Client: The target is the minor capsid protein: MKPIPKKLLIHTIMLYEKTSIDKWGSEKLDDGQVLTKVRIEPSNQIVRDKNNSEIQLAATLFYDCRNSQPIGINFKVDQIIDFNGQKHQIKTIEPLYDNLKLHHYEIGMVRYGKN

The starting nanobody, numbered sequentially, is: QVQLVESGGALVQPGGSLRLSCAASGRESEIDGNRWYRQAPGKEREWVALILMNGPWQLYEDSVKGRFTISRDDARNTVYLQMNSLKPEDTAVYYCAAESLKEAKRPGYWGQGTQVTVSS

Co-folded model of the target and the binder:
Amino acid sequence: MKPIPKKLLIHTIMLYEKTSIDKWGSEKLDDGQVLTKVRIEPSNQIVRDKNNSEIQLAATLFYDCRNSQPIGINFKVDQIIDFNGQKHQIKTIEPLYDNLKLHHYEIGMVRYGKN
Amino acid sequence: QVQLVESGGALVQPGGSLRLSCAASGRESEIDGNRWYRQAPGKEREWVALILMNGPWQLYEDSVKGRFTISRDDARNTVYLQMNSLKPEDTAVYYCAAESLKEAKRPGYWGQGTQVTVSS
């Protein structure tokens, strides 16, 4: 299977970990890791979490293990992704393999925060 | 490996402007971009602005958007932070850091910081 073509990997995002809650009641984020050469697509897909509850996605992040940067990203549920000023929360992480080698991730996300 | 030196910090009045500089030396060709951070007294360090070198891209933290501009002079290996419409809450030590996109969570290289004070 070929890597996701570079011409499709045109987006830059910030990936954040949640750290604490501030005095305003909002969740605080760390300094974030920039990711480049990824792809964000809108999604209507319904997925199930580990508790078998249905979640309607707002977007899917495509991260190609060869063409996206940086390498060594460890995606985790509940991480926050900022794309063009809109924050999303990771709900599903789907690693896809080719010949026993990790090929890419498809990351299911919902919108995060109030507006 | 990479050494960063910030300069340009000063005392300014509210509404004023200031330009910070971050000069890089050493292995500058391994830098994929730069960030500015700031730390106010008694607060945690926060990122402020980011610039990437390949395919120019800038990002700003919400509280500085529209007031601060990050830029880069590749010939001088220097990154700038133009700060306009300064407010007392912008008072902090400002740090420049190298951004690398080779591997996730690579330890950053930081300068020693430059003090910006916004006060009447």
């Amino acid at each position: 299977m070929k890597p996701i073509p570079k011409k499709l990997l045109i987006h830059t995002i910030m990936l954040y970990e949640k750290t604490s809650i501030d005095k305003w009641g909002s969740e605080k984020l760390d300094d974030g890791q920039v990711l480049t050469k990824v792809r964000i697509e809108p999604s209507n897909q319904i997925v199930r979490d580990k508790n078998n509850s249905e979640i309607q996605l707002a977007a899917t992040l495509f991260y190609d293990c060869r063409n996206s940067q940086p390498i060594g990203i460890n995606f985790k549920v509940d991480q926050i992704i900022d794309f063009n000023g809109q924050k999303h929360q990771i709900k599903t992480i789907e690693p896809l393999y080719d010949n026993l080698k990790l090929h890419h991730y498809e990351i299911g996300m919902v919108r995060y925060g109030k507006n | 490996q990479v050494q960063l030196v910030e300069s340009g910090g000063a005392l300014v009045q509210p509404g004023g402007s200031l330009r910070l500089s971050c000069a890089a030396s050493g292995r500058e060709s391994e830098i994929d971009g730069n960030r500015w951070y700031r730390q106010a007294p008694g607060k945690e360090r926060e990122w402020v602005a980011l610039i990437l070198m390949n395919g120019p891209w800038q990002l700003y933290e919400d509280s500085v958007k529209g007031r601060f501009t990050i830029s880069r002079d590749d010939a001088r290996n220097t990154v700038y932070l133009q700060m306009n419409s300064l407010k007392p809450e912008d008072t902090a030590v400002y740090y420049c850091a190298a951004e690398s996109l080779k591997e996730a969570k690579r330890p950053g290289y930081w300068g020693q910081g430059t003090q910006v004070t916004v006060s009447s």

Consultant: Every structure and outcome here is a prediction, with no experimental measurement behind it.

Client: If Ala104Val went into the binder, would the complex be more or less stable?

Consultant: Far less stable, by prediction. Ala104 in CDR3 rests against target Ile73 and shares a backbone hydrogen bond with target Ile71. With valine, no reliable pose emerges; perhaps this starting interface cannot absorb the added bulk.

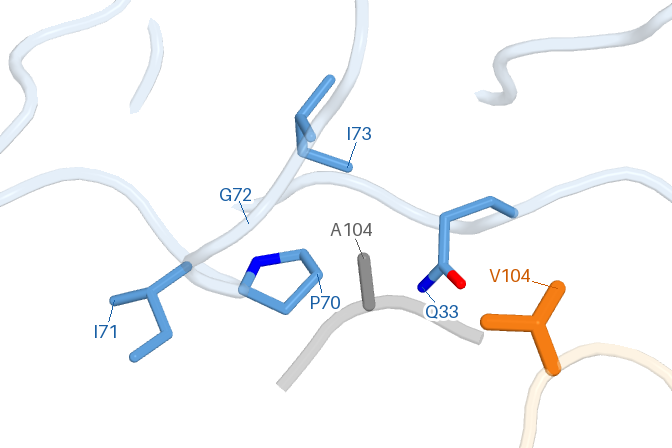
Ala104Val overlaid on the earlier pose, with the old side chain gray, the new orange, and target residues, including Ile71 and Ile73, blue. Throughout, dashed lines are the polar contacts of just the one model drawn; the text goes by what most predictions agree on, which may be fewer bonds.

Client: Would you expect Arg35Asp with Ala104Tyr to loosen the binder's hold?

Consultant: Yes, the predicted hold loosens greatly, leaving the placement uncertain. Arg35 in CDR1 donates hydrogen bonds to the backbone of target Asp31 and Gly32. Aspartate cannot do that and might repel Asp31, while tyrosine greatly enlarges position 104. Either could be responsible.

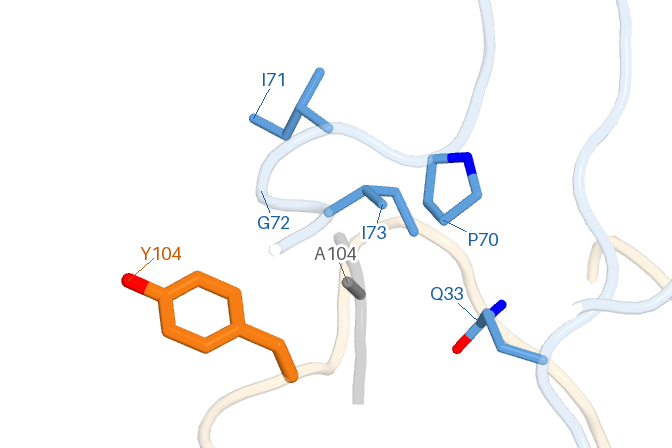
Ala104Tyr overlaid on the earlier pose, near target Pro70, Ile71 and Ile73.

Client: Should I expect Glu103Thr with Ala104Val to boost binding?

Consultant: No, expect a steep decline, with no dependable pose. Threonine shortens the CDR3 side chain lying against target Ile71, but Val104 alone is already damaging here, so threonine's share is unclear.

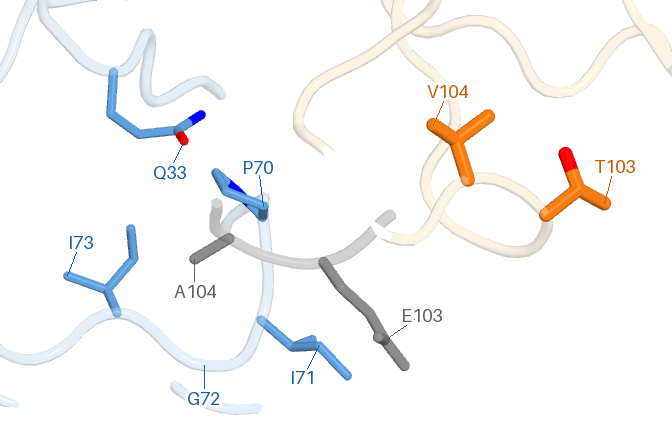
Glu103Thr and Ala104Val overlaid on the earlier pose, near target Ile71 and Ile73.

Client: Would the binder bind better or worse after Leu52Tyr and Trp57His?

Consultant: Much worse, as modelled. In CDR2, Leu52 touches target Val34 and Trp57 covers target Thr12. A bulkier ring at 52 or a smaller, more polar one at 57 could spoil that packing, but the variant cannot be placed well enough to tell.

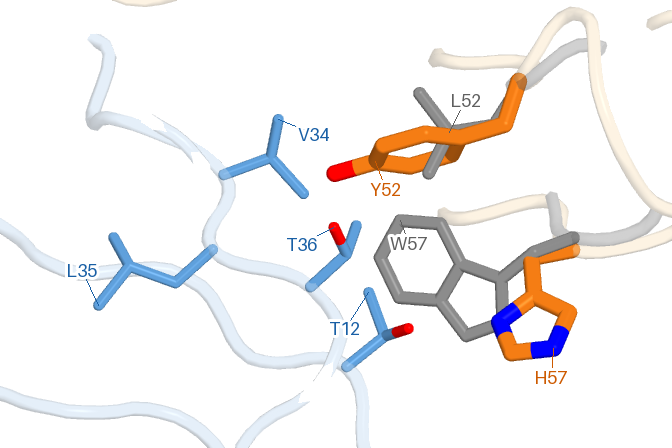
Leu52Tyr and Trp57His overlaid on the earlier pose, near target Thr12 and Val34.

Client: Would Trp57Met with Leu101Glu make the complex more or less stable?

Consultant: Much less stable in the prediction, with no settled pose. Methionine removes the flat ring against target Thr12, and glutamate puts a charge where CDR3's Leu101 meets target Thr36. Either may cost nonpolar contact.

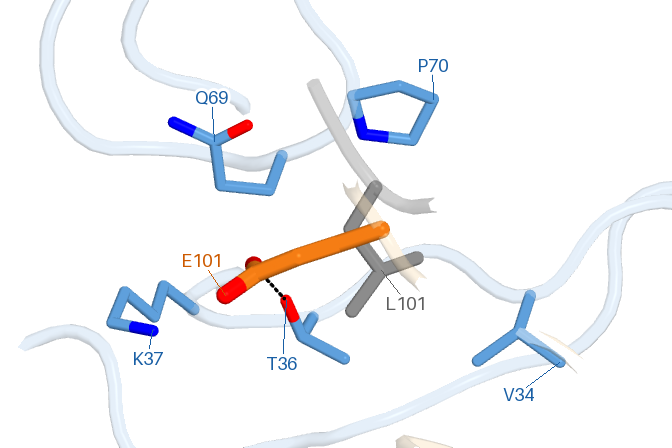
Leu101Glu with target Val34, Thr36 and Lys37.

Client: Would Trp57Phe with Glu99Tyr loosen the hold?

Consultant: Yes, it is predicted to loosen sharply. Phenylalanine trims the ring on target Thr12, while tyrosine enlarges a CDR3 residue beside target Val34. Crowding at 99 is plausible, but there is no trustworthy pose to show it.

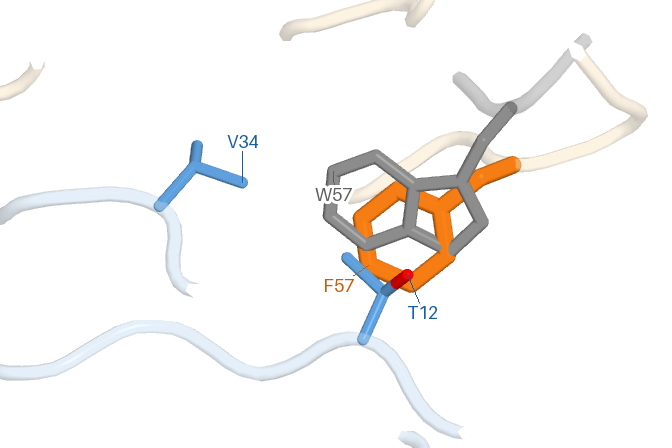
Trp57Phe with target Thr12 and Val34.

Client: Should Gln58Lys with Glu103Ile boost binding?

Consultant: Yes, a boost is predicted, and this variant replaces the start as the incumbent. CDR2 position 58 has no lasting target contact before or after. Position 103 stays against target Ile71, whose hydrocarbon side chain probably suits isoleucine better than charged glutamate, although the two edits are not separated.

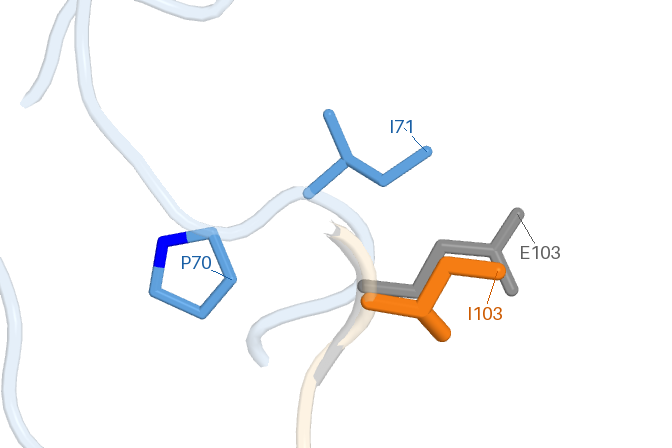
Glu103Ile with target Pro70 and Ile71.

Client: Is binding better or worse after Leu50Tyr and Ile103Thr?

Consultant: Predicted binding is far worse than the incumbent's, and the pose becomes uncertain. Leu50 in CDR2 sits against target Val34, where tyrosine may be too large. Threonine also offers target Ile71 less nonpolar surface.

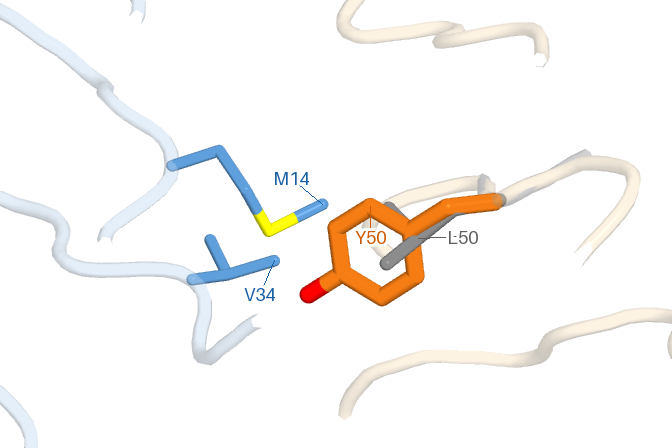
Leu50Tyr overlaid on the earlier pose, near target Met14 and Val34.

Client: If Gly33Val went in, would the complex be more or less stable?

Consultant: More stable, as computed, so it joins the incumbent. This CDR1 glycine makes no persistent contact, whereas valine reaches target Val34, probably filling a hydrophobic gap. The binder's Leu52 shifts from target Val34 to Thr36, and the gain comes despite its Arg45 losing a salt bridge to target Asp31.

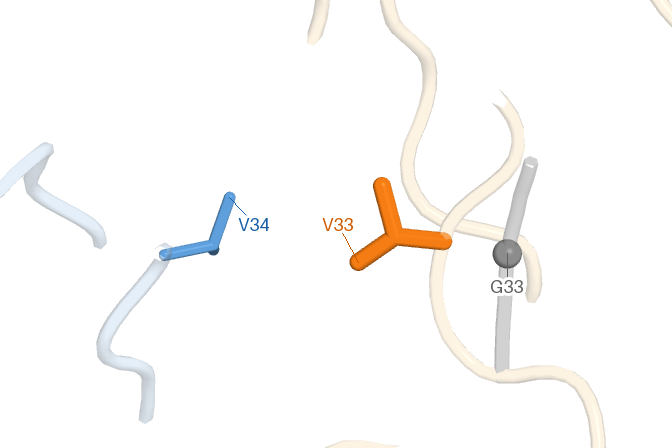
Gly33Val with target Val34.

Client: Would you expect Leu101Tyr with Lys105Pro to loosen the hold?

Consultant: Yes, the modelled hold is far weaker. Residue 101 leaves target Val34 and Thr36 for Gln69 and Pro70. Proline, also in CDR3, touches target Gln33 but loses lysine's backbone hydrogen bond to it. Although binder Trp57 gains target Met14, binder residues 102 to 104 all lose their contacts with target Ile71, including backbone hydrogen bonds. That suggests a displaced loop.

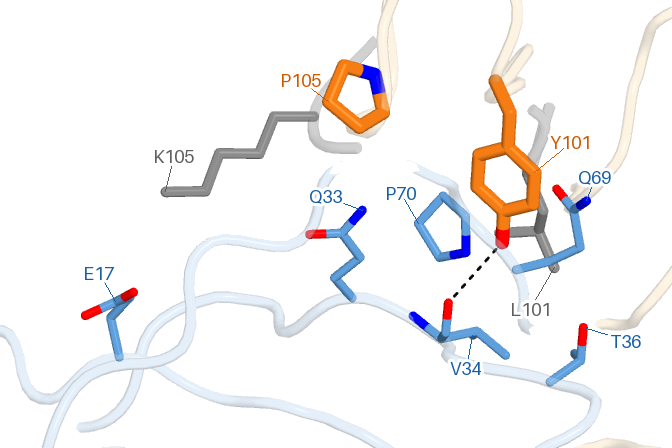
Leu101Tyr and Lys105Pro with target Gln33, Val34, Thr36, Gln69 and Pro70.

Client: Should I expect a boost from Asn34Val and Trp57Phe in the binder?

Consultant: Yes, the predictions favor it, and both edits enter the incumbent. Binder residue 34, in CDR1, has no regular target contact in either form, so any effect is presumably indirect. The ring at 57 keeps target Thr12 and trades Val34 for Met14, a good partner for aromatics. Framework Tyr37 gains a hydrogen bond to target Asp31. Neither edit earns sole credit, but Phe57 is evidently acceptable in this setting.

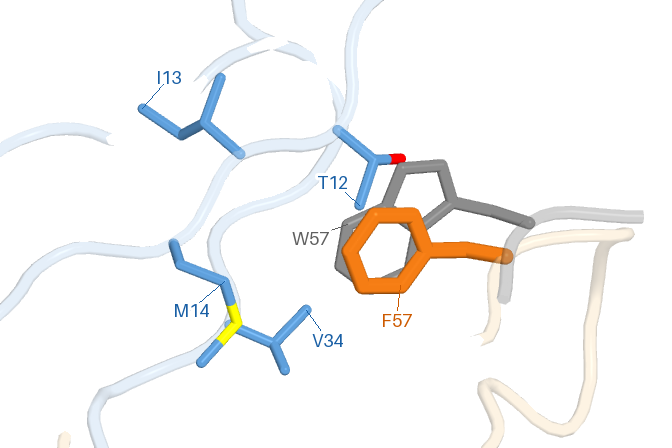
Trp57Phe with target Thr12, Met14 and Val34.

Client: Would it bind better or worse after Leu50Phe and Lys105Arg?

Consultant: Worse, by prediction. Phe50 still meets target Met14 and Val34, and Arg105 keeps the backbone hydrogen bond to target Gln33. However, binder Val33 loses target Val34, possibly pushed aside by the larger ring.

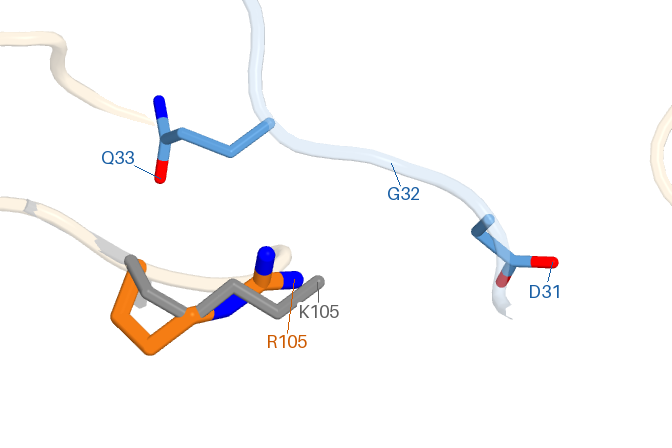
Lys105Arg with target Asp31, Gly32 and Gln33.

Client: With Ile103Thr and Ala104Val, is the complex more or less stable?

Consultant: About equally stable, as modelled, so the incumbent stays. Thr103 only grazes target Pro70 and Ile71. Val104 keeps target Pro70 and Ile73 and adds Gly72, but its backbone bond to Ile71 goes, as does binder Lys105's to target Gln33. The same two residues fare very badly in the starting design, so improved contacts elsewhere may now cushion them.

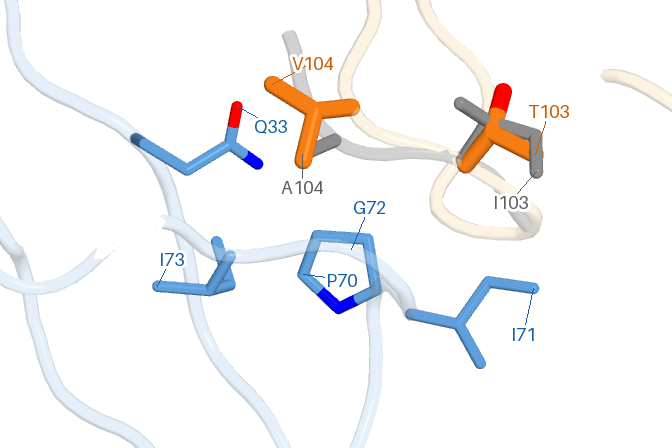
Ile103Thr and Ala104Val with target Pro70, Ile71, Gly72 and Ile73.

Client: Would Phe57Trp with Glu99Gly loosen the hold?

Consultant: Yes, a large loss is predicted. Tryptophan keeps target Thr12 and Met14 and adds Val34, yet binder Val33 loses that valine, binder Leu52 loses target Thr36, and binder Tyr37 loses its hydrogen bond to target Asp31. Glu99 merely brushes target Gln33, and glycine makes no sustained contact. Crowding by tryptophan or a floppier CDR3 could explain it.

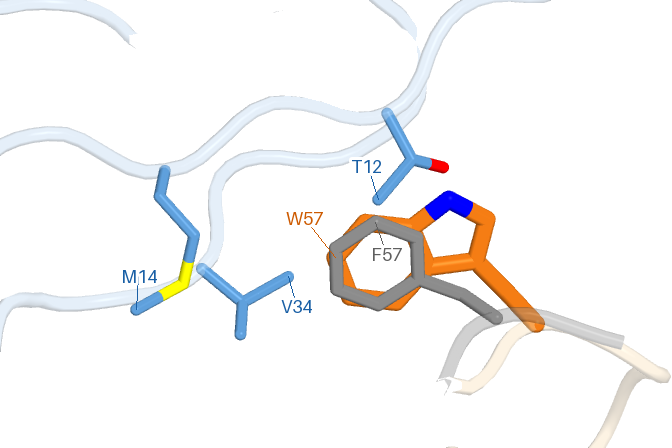
Phe57Trp with target Thr12, Met14 and Val34.

Client: Should Arg35His with Lys102Ile boost binding?

Consultant: No, expect a large decline and a different pose. Arg35 bonds to the backbone of target Asp31 and Gly32 and forms a salt bridge with Asp31, while CDR3's Lys102 pairs backbones with target Ile71. Neither replacement holds a contact. Histidine probably lacks the necessary reach and charge, though isoleucine may also disturb the loop.

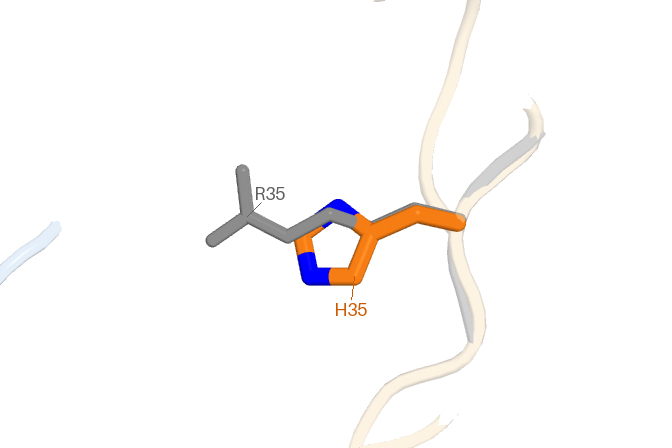
Arg35His with the old binder overlaid on the new pose and no target residue near enough to draw.

Client: Is binding better or worse after Leu50Ile and Ala104Gly?

Consultant: Neither; predicted binding is similar, and the incumbent stays. Ile50 keeps target Met14 but loses Val34. Gly104 gives up target Pro70 and Ile73 while retaining its backbone bond to Ile71. Binder Lys102 and Lys105 lose their backbone bonds and Phe57 loses target Met14, while framework Trp47 gains a hydrogen bond to target Asp31's backbone. The contacts do not readily explain why so little changes.

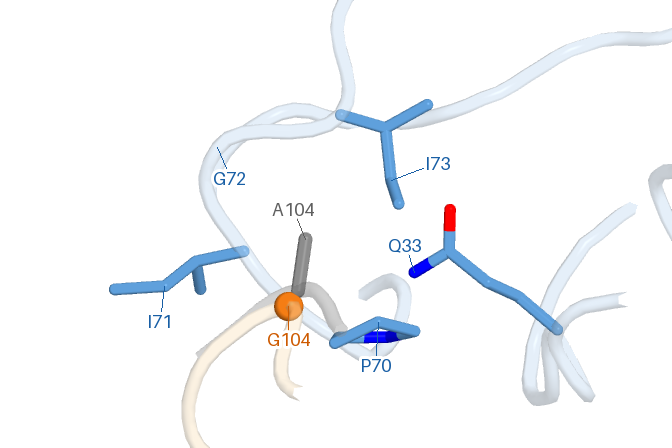
Ala104Gly with target Pro70, Ile71 and Ile73.

Client: Would Leu50Tyr with Ile103Gly make the complex more or less stable?

Consultant: Far less stable in the prediction, with no convincing pose. Glycine removes the side chain against target Ile71, and tyrosine may crowd target Met14 and Val34. Both Tyr50 variants also alter 103, so the blame cannot be divided.

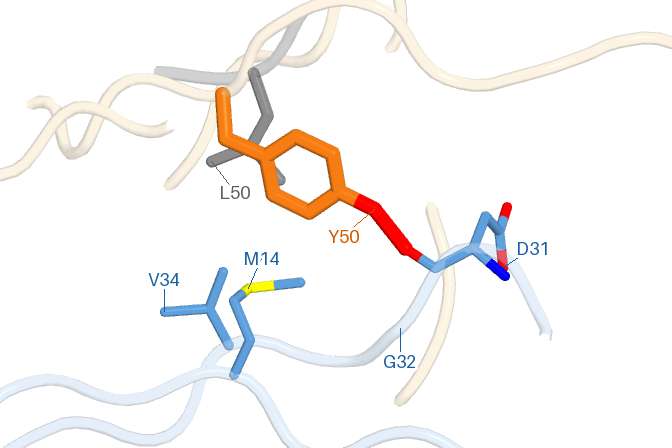
Leu50Tyr with target Met14, Asp31, Gly32 and Val34.

Client: Which design ranks highest overall?

Consultant: The incumbent, carrying Gly33Val, Asn34Val, Trp57Phe, Gln58Lys and Glu103Ile, is predicted to bind far better than the start: QVQLVESGGALVQPGGSLRLSCAASGRESEIDVVRWYRQAPGKEREWVALILMNGPFKLYEDSVKGRFTISRDDARNTVYLQMNSLKPEDTAVYYCAAESLKIAKRPGYWGQGTQVTVSS

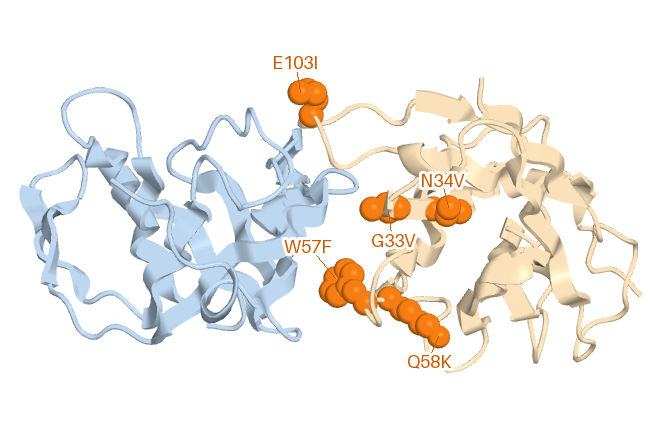
The final complex, target pale blue and binder pale orange, with side chains that differ from the start as orange spheres.

Client: What does this target want from a binder?

Consultant: The predictions favor moderately sized hydrophobic side chains over the target's strand residues Thr12, Met14, Val34 and Thr36. The binder supplies Val33, the only gain isolated by a single edit, along with Leu50, Leu52, Phe57, Leu59 and Leu101. At the target's Asp31 and Gly32 loop, they favor a long, positive hydrogen bond donor, binder Arg35, supported by Tyr37 and Trp47. Along target Pro70 to Ile73, they favor nonpolar Ile103 and a small residue at 104, with the binder's backbone bonding to target Ile71 from 102 and 104, and to target Gln33 from 105.

They argue against replacing binder Arg35 or Leu101, aromatics at 50, tyrosine or glycine at 99, and proline at 105, though all those warnings come from paired edits. Added bulk at 104 is a risk that appears to depend on the rest of the interface.